The target was an exosome protein from Thermoprotei.

Target sequence: MAKIVSIEISAIRHMTEDEKKVEACINALLPPEEREKSKLIKTNTKGHYGNEITYMKLAEVSDPERVGSFILNNLDEYSKNIISMTAEQRIEGKKLYIRLHKHLLLDNKLVISDSDEAVRVAIKFTSEESLKKTLEELRKRR

Starting minibinder sequence: GDEEEEKIAKFFYEEINPILDKLKEIVPELLKKPKSKKEKEEYEATRDFIRRLEIHRKRGIKKIKSSFLSLDNLEKLYKLLKKFVEREEKKAR

Here is the predicted structure of the unmutated complex.
């Protein structure tokens, strides 16, 4: 009955940003019980100034259906409307791509973002039809 | 908490804003004629820092208090940018 196969959540910590706050943004997308089960992968690299950039990625989620449902159900109404109106631009095969405002995640507000100051979410579904059905359900939950 | 956020806002207003104004003056001109691929990449990285800092400046003091900024990391970036400005000013002489 599960419709979601996997979830990738990623963010970039730029040099000026507090590492713990960027981690908190990723954790805000997880139900509390999943936060201790997830393994956050950090890759440090350096820019031309020797400045540190940290790529953070969560790719091995123990319960993708629970995490995916949590994210989709907790999107604010504006974001649900935008995703519904622009769905084809956010779909690649069985994957739905969502970008969420980093700053608002610290306040536990899941708001879709066009900016590069975002947490990126990729939700892979079992099929294109299960993806479309899930988007239809998101619209009806209004 | 609030004390750290006030220090971040004060540092931004007193140190970051002046250096950001200077960078916005010189970096676009530097990008017109970089002498090497390495220089071009450095100028582009500096432009990216300008853009990110400008986002925080435009949001104002309230947004700085609630931002992702770390005072320690902001001070480190400031030192790097200051060295960049000093170096480029020497080249212009």
């Amino acid at each position: 009955m599960a419709k979601i196969v996997s979830i990738e959540i990623s963010a970039i910590r730029h040099m000026t940003e507090d590492e713990k706050k960027v981690e908190a943004c990723i954790n805000a997308l997880l139900p509390p019980e999943e936060r201790e089960k997830s393994k956050l992968i950090k890759t440090n690299t350096k820019g031309h100034y020797g400045n540190e950039i940290t790529y953070m990625k969560l790719a091995e989620v123990s319960d993708p259906e629970r995490v995916g449902s949590f994210i989709l159900n907790n999107l604010d109404e504006y974001s649900k409307n935008i995703i519904s109106m622009t769905a084809e631009q956010r779909i690649e095969g069985k994957k739905l791509y969502i970008r969420l405002h980093k700053h608002l995640l610290l306040d536990n507000k899941l708001v879709i973002s066009d900016s590069d100051e975002a947490v990126r979410v990729a939700i892979k579904f079992t099929s294109e039809e299960s993806l479309k059905k899930t988007l239809e359900e998101l619209r009806k939950r209004r | 908490g609030d004390e750290e956020e006030e220090k971040i806002a004060k540092f931004f207003y007193e140190e970051i804003n002046p250096i950001l104004d200077k960078l916005k003056e010189i970096v676009p001109e530097l990008l017109k004629k970089p002498k090497s691929k390495k220089e071009k990449e450095e100028y582009e990285a500096t432009r990216d820092f300008i853009r990110r800092l400008e986002i925080h400046r435009k949001r104002g003091i309230k947004k700085i208090k609630s931002s992702f900024l770390s005072l320690d990391n902001l001070e480190k970036l400031y030192k790097l940018l200051k060295k960049f400005v000093e170096r480029e000013e020497k080249k212009a002489r």

All structures and effects on binding were computed, not measured, and reflect how a structure prediction model judged each interface.

## Mutant 1

F68->T, in a binder loop, gave a far better predicted binder and became the incumbent, the design on which further mutations were made. Phenylalanine had lain against target E17, K21, V22, C25, K102, H103 and L106. Threonine gave up C25, H103 and L106 but kept the backbone hydrogen bond to target D18 and added a hydrogen bond to E17. A small polar side chain probably suited this charge-lined site better than a ring.

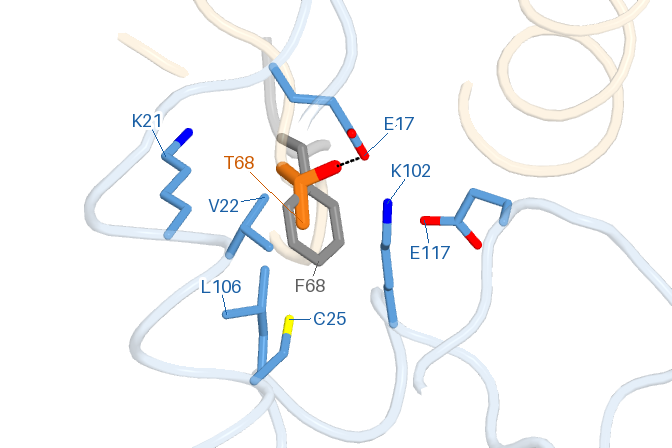
Binder F68->T is shown with the old side chain in gray, the new one in orange, and target residues including E17, K21, V22 and K102 in blue. Here and below, any dashes link polar atoms that lie close in one sampled model; the description keeps to bonds found in a majority of the models.

## Mutant 2

E41->P/R52->L, both in binder helix 2, came out far behind in the prediction and was discarded. Leucine rested against target H14 and E117 but could not reproduce the arginine's hydrogen bond to H14. Proline made no stable contact and may have distorted the helix, since nearby binder residues lost contacts with target H48 and Y49.

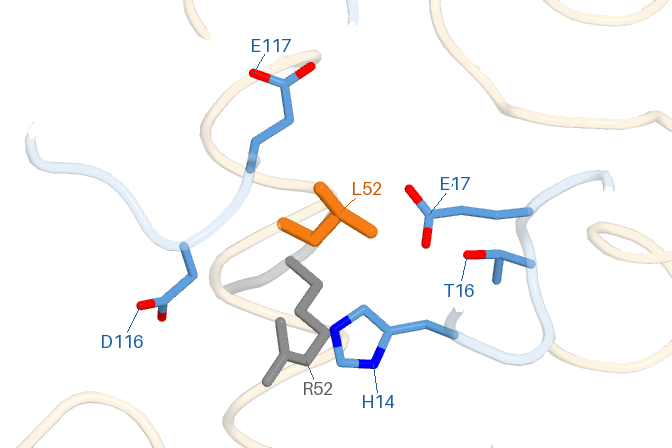
Binder R52->L is shown with target H14, D116 and E117.

## Mutant 3

R51->F/L77->A, in helices 2 and 4, was far inferior by the score and was not kept. Phenylalanine removed a salt bridge to target D116 and offered nothing in return, while alanine only grazed target M15 and T16, where leucine had packed. The costs of these losses could not be separated.

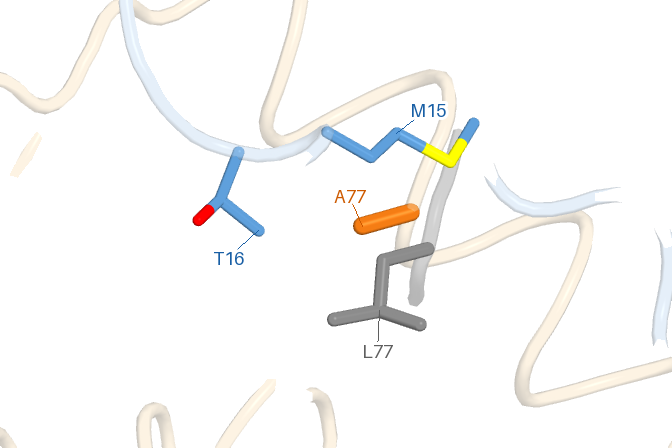
Binder L77->A is shown beside target M15 and T16.

## Mutant 4

I55->V/L69->K, in helix 2 and the loop, was predicted to be severely damaging, and the incumbent stood. Binder I55 had touched target E117, while binder L69 had packed against target T16 and hydrogen-bonded through its backbone to K21. The mutant could not be placed reliably on the target, so no new contacts were available to explain the result.

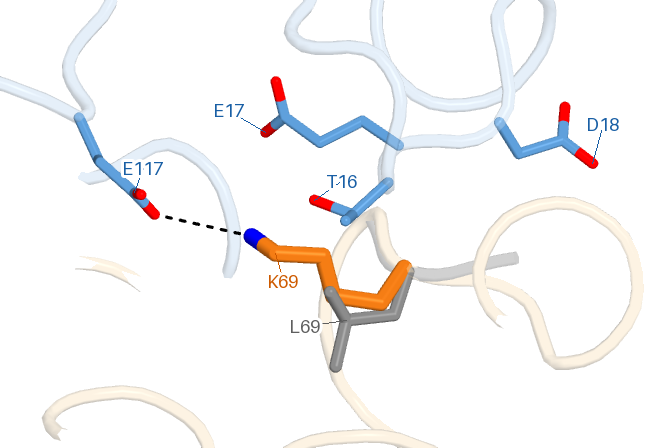
Binder L69->K is shown with target T16, E17, D18 and E117.

## Mutant 5

E41->Y/T46->V, in helix 2, came out ahead in the prediction, and both mutations were carried forward. Tyrosine packed against target H48, which glutamate had only brushed. Valine replaced the threonine's hydrogen bond to target Y49 with nonpolar contact. Together they suggested that these target rings favored being covered by aromatic or aliphatic groups.

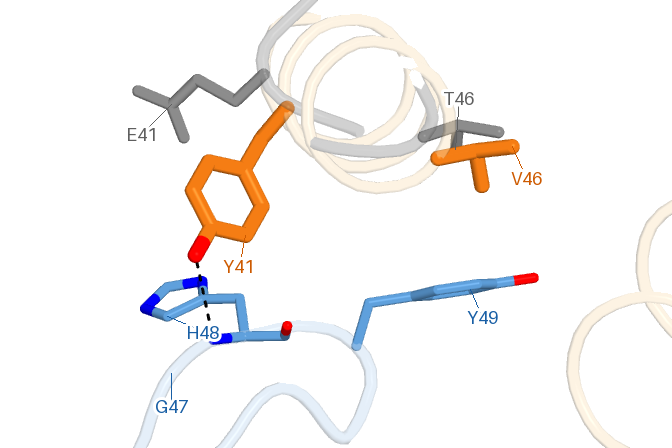
Binder E41->Y/T46->V is shown with target G47, H48 and Y49.

## Mutant 6

The loop mutations S67->W/T68->Y produced a much poorer predicted binder and were rejected. Tryptophan lost the serine's backbone hydrogen bond to target K21. Tyrosine formed a hydrogen bond to target E117 but gave up the one to E17, along with packing against V22 and L106. As with the original phenylalanine, bulk appeared to fit poorly in this loop.

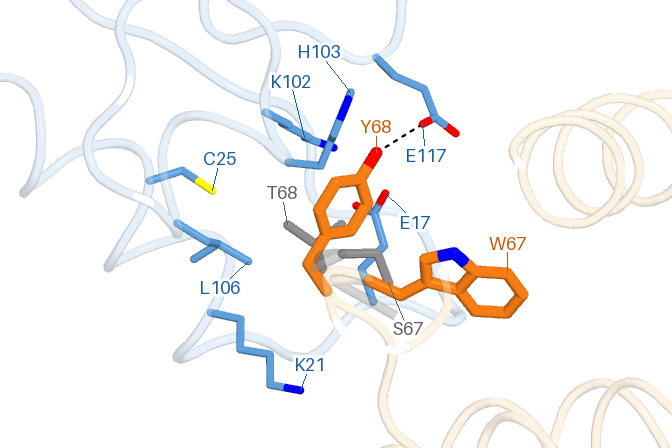
Binder S67->W/T68->Y is shown with target E17, K21, L106 and E117.

## Mutant 7

R59->T/L74->T, in helices 2 and 4, was inferior by the score and was dropped. Arginine had lain against target H103 and formed a salt bridge with E117, and threonine was apparently too short to do either. At binder position 74, packing against target T16 dwindled to a glancing contact. Either loss could have contributed.

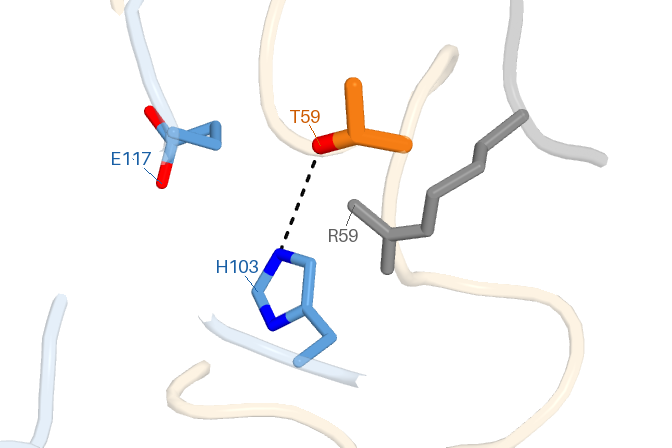
Binder R59->T is shown with target H103 and E117.

## Mutant 8

E42->V/F49->T, in helix 2, came out level in the prediction, leaving the incumbent in place. Packing at binder position 42 shifted from target Y49 to H48. Threonine exchanged the phenylalanine's contacts with target M15 and N51 for a hydrogen bond to target Y49. Binder N73 and L80 gained packing against M15, which may have compensated.

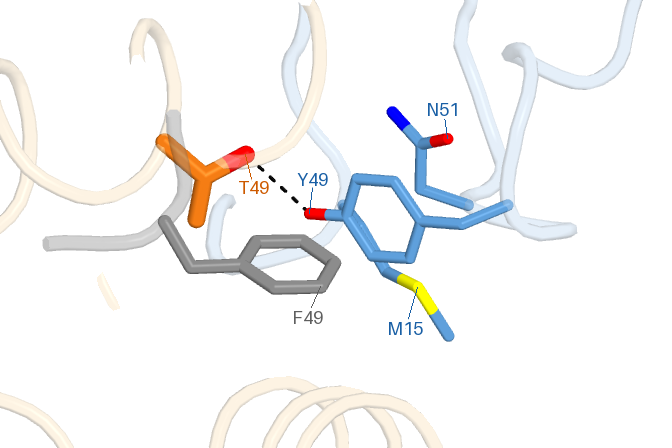
Binder F49->T is shown with target M15, Y49 and N51.

## Mutant 9

With I55->K/F84->Y, in helices 2 and 4, the design fell far behind in the prediction and was set aside. Lysine traded packing against target E117 for a salt bridge to D116, but binder R51 lost its own bridge to that residue, so there may have been little net electrostatic gain. Tyrosine scarcely reached target Y49, against which phenylalanine had rested, and binder V46 also lost contact with that ring.

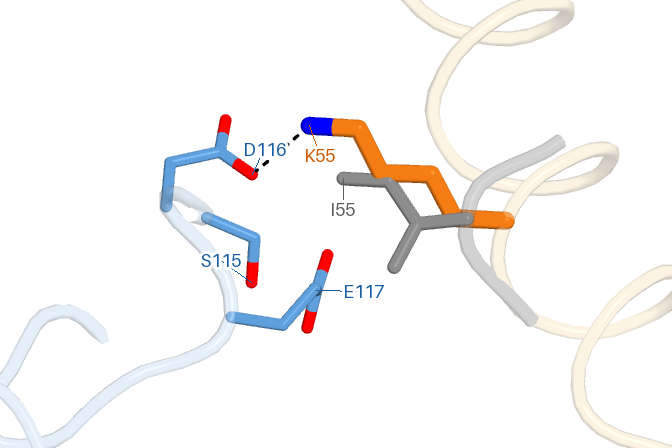
Binder I55->K is shown with target S115, D116 and E117.

## Mutant 10

R52->Y/L77->A, in helices 2 and 4, was superior by the score and became the incumbent. Arginine had engaged only target H14, whereas tyrosine spread across H14, E17, D116 and E117 and hydrogen-bonded to E17 and K102. Alanine retained contact with target M15 but not T16. The broad ring and its hydroxyl seemed the likelier source of the gain, although this pair alone could not establish that. The gain came despite loss of the salt bridge between binder R51 and target D116.

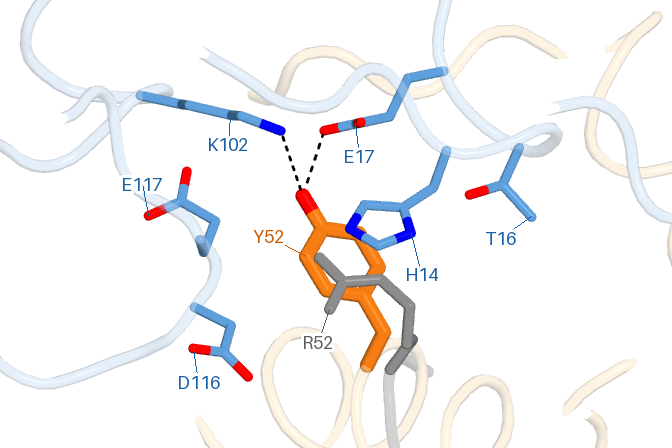
Binder R52->Y is shown with target H14, E17, K102, D116 and E117.

## Mutant 11

L74->H, in helix 4, was predicted to be highly damaging and was not retained. Histidine still touched target T16, as leucine had, but binder Y52 lost its packing against target E17 and its hydrogen bond to K102. A polar ring at this aliphatic position may have shifted the interface, at a cost that new contacts with target H103 and E117 did not repay.

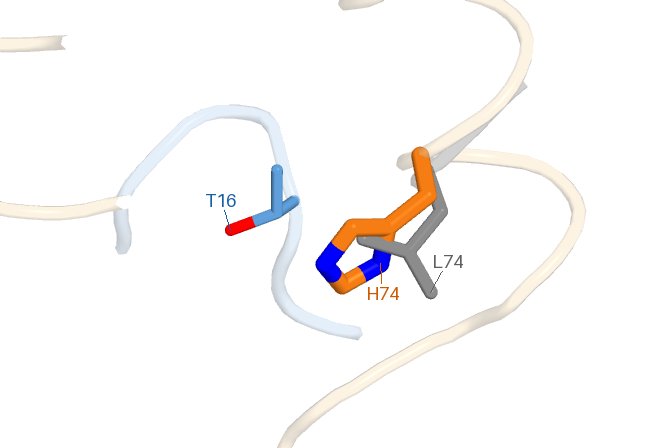
Binder L74->H is shown beside target T16.

## Mutant 12

F49->L/K63->E, in helices 2 and 3, yielded a better predicted binder, and both mutations were adopted. Leucine kept the phenylalanine's contact with target M15 while releasing target T16 and Y49. Glutamate packed against and hydrogen-bonded to target H103, which lysine had hardly reached. A carboxylate is a plausible partner for histidine, but neither mutation was tested alone.

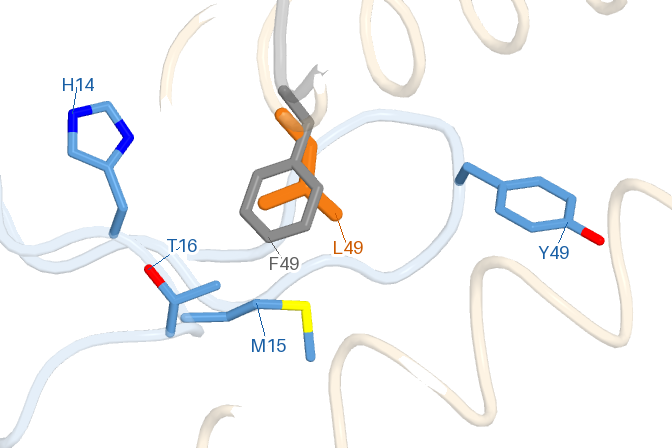
Binder F49->L is shown with target M15, T16 and Y49.

## Mutant 13

Y52->R/R59->K, in helix 2, came out behind in the prediction, so the incumbent remained. Arginine touched target H14 and formed a salt bridge with D116 but lacked the tyrosine's hydrogen bonds to E17 and K102. Lysine only skimmed target H101 and S115, to which binder R59 had hydrogen-bonded, and made no salt bridge with target E117. Both positions thus lost polar contacts.

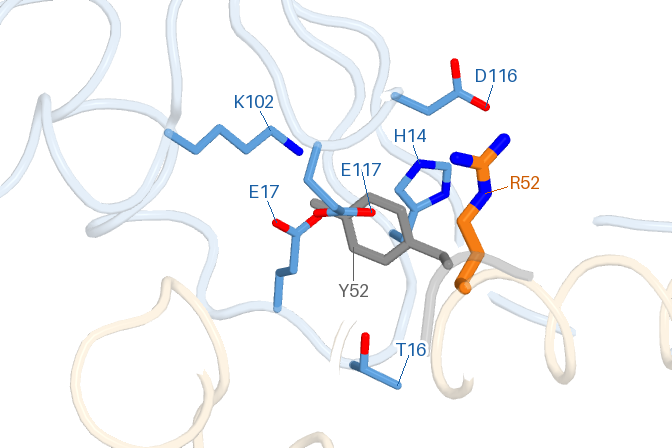
Binder Y52->R is shown with target H14, E17, K102 and D116.

## Mutant 14

A45->Q/L80->F, in helices 2 and 4, gave a poorer predicted binder and was discarded. Glutamine contacted target N51 where alanine had contacted H48, and phenylalanine kept the leucine's contacts with target M15 and Y49 but not N51. Binder Y41 and V46 lost their packing against target H48 and Y49, suggesting that the added bulk crowded this patch.

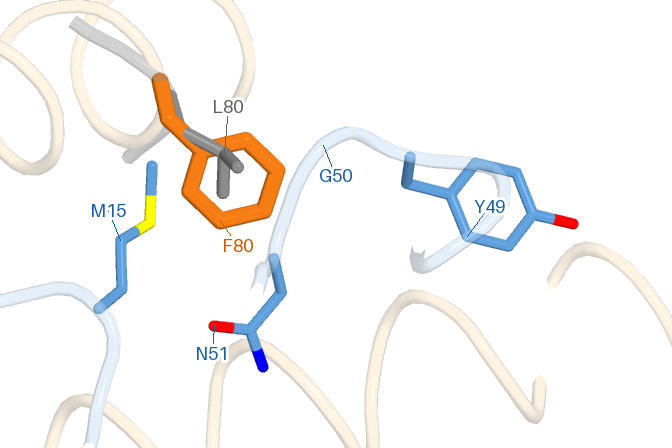
Binder L80->F is shown with target M15, Y49, G50 and N51.

## Mutant 15

R59->K alone was predicted to be tolerated, with no clear change, and was not adopted. Here lysine preserved the hydrogen bond to target H101 and the salt bridge with E117, while losing the bond to S115 and the packing against H103. A long cationic side chain appeared sufficient, which pointed to position 52 as the liability in mutant 13.

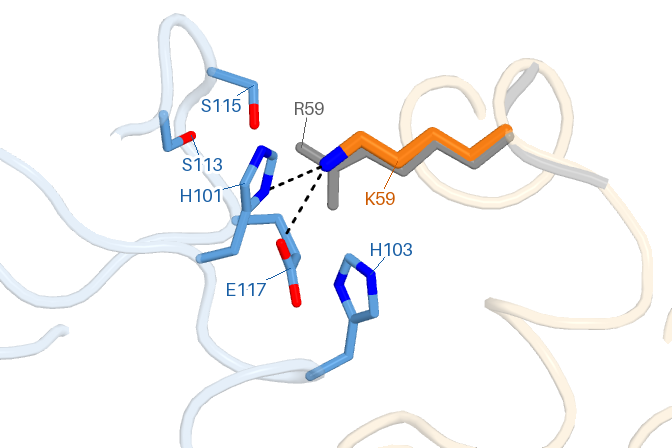
Binder R59->K is shown with target H101, H103, S115 and E117.

## Mutant 16

A45->I/L53->I, in helix 2, was inferior to the incumbent by the score and was rejected. Binder position 53 touched target T16 with either side chain. Isoleucine at position 45 moved its contact from target H48 to N51, and binder Y41 lost H48. The same pattern had accompanied glutamine, hinting that position 45 needed to stay small.

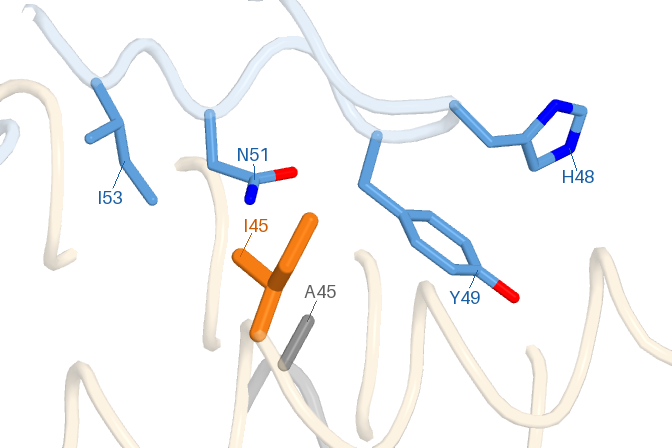
Binder A45->I is shown with target H48, Y49 and N51.

## Mutant 17

On its own, Y52->R was predicted to be damaging, and tyrosine was kept. Arginine again formed a salt bridge with target D116 while forfeiting the hydrogen bonds to E17 and K102, and binder I55 lost its packing against D116. This isolated the value of tyrosine, whose wider network probably outweighed the charge pair.

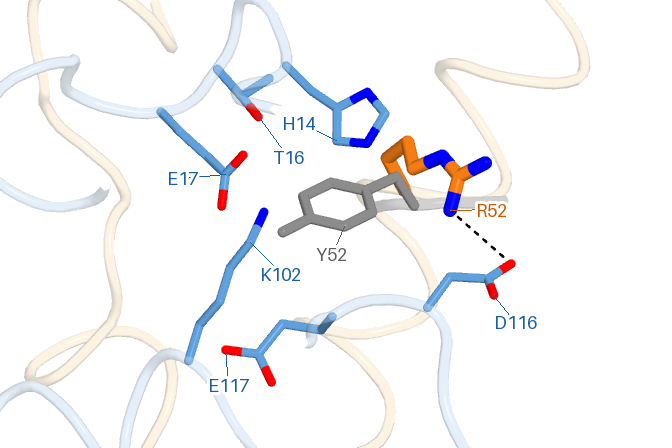
Binder Y52->R is shown with target H14, E17, K102, D116 and E117.

## Mutant 18

S67->E/L80->V, in the loop and helix 4, came out far behind in the prediction and was dropped. Glutamate preserved the backbone hydrogen bond to target K21 but brought a negative charge close to target E117. Valine still touched target M15 and Y49, with G50 replacing N51. Binder R59 also lost its hydrogen bonds to target H101 and S115. Charge repulsion was a plausible cause, though the shorter valine may have contributed.

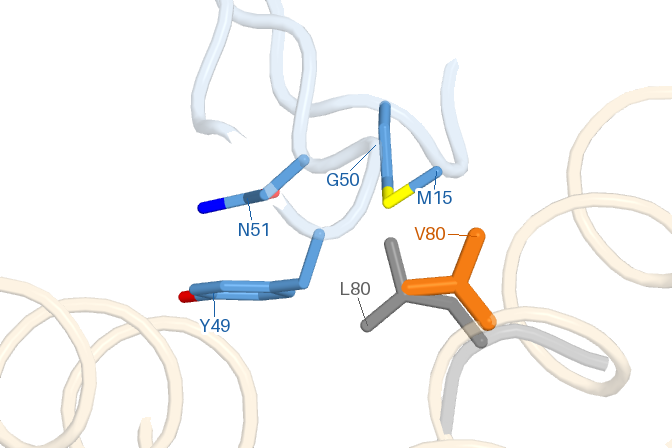
Binder L80->V is shown with target M15, Y49, G50 and N51.

## Final design and target preferences

The best design was mutant 12, carrying E41->Y/T46->V/F49->L/R52->Y/K63->E/F68->T/L77->A. It was a far better predicted binder than the starting design, and its interface was modelled with confidence.

Final sequence: GDEEEEKIAKFFYEEINPILDKLKEIVPELLKKPKSKKEKYEYEAVRDLIRYLEIHRKRGIKEIKSSTLSLDNLEKAYKLLKKFVEREEKKAR

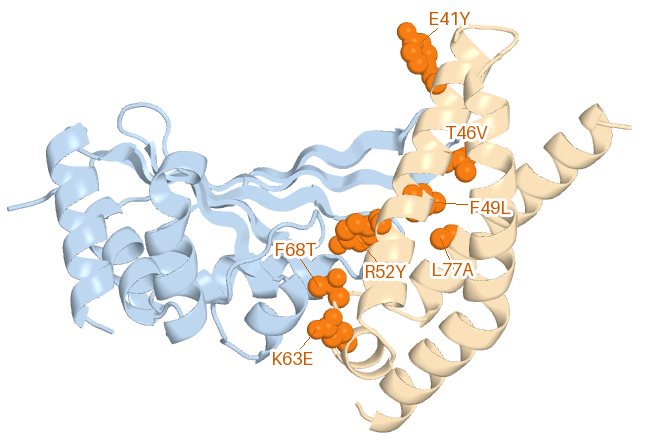
The final complex is shown with the target in pale blue, the binder in pale orange, and side chains that differ from the start as orange spheres.

The predictions favored a binder loop at positions 67 to 70 whose backbone hydrogen-bonded to target T16, D18 and K21, with a small, polar threonine at 68. They also favored tyrosine at binder position 52, linking target E17 and K102, and leucine over histidine at 74, against target T16. Binder position 59 accepted arginine or lysine opposite target H101 and E117. Single mutations supported each of these side-chain preferences.

Less directly, paired mutations favored binder Y41, V46 and a small residue at 45 against target H48 and Y49, binder L49 and L80 against target M15, and binder E63 beside target H103. On the same paired evidence, the changes to avoid were proline in helix 2, large rings at 67, lysine at 55 or 69, a short side chain at 59, added bulk at 45 or 80, and an acidic residue at 67 near target E117.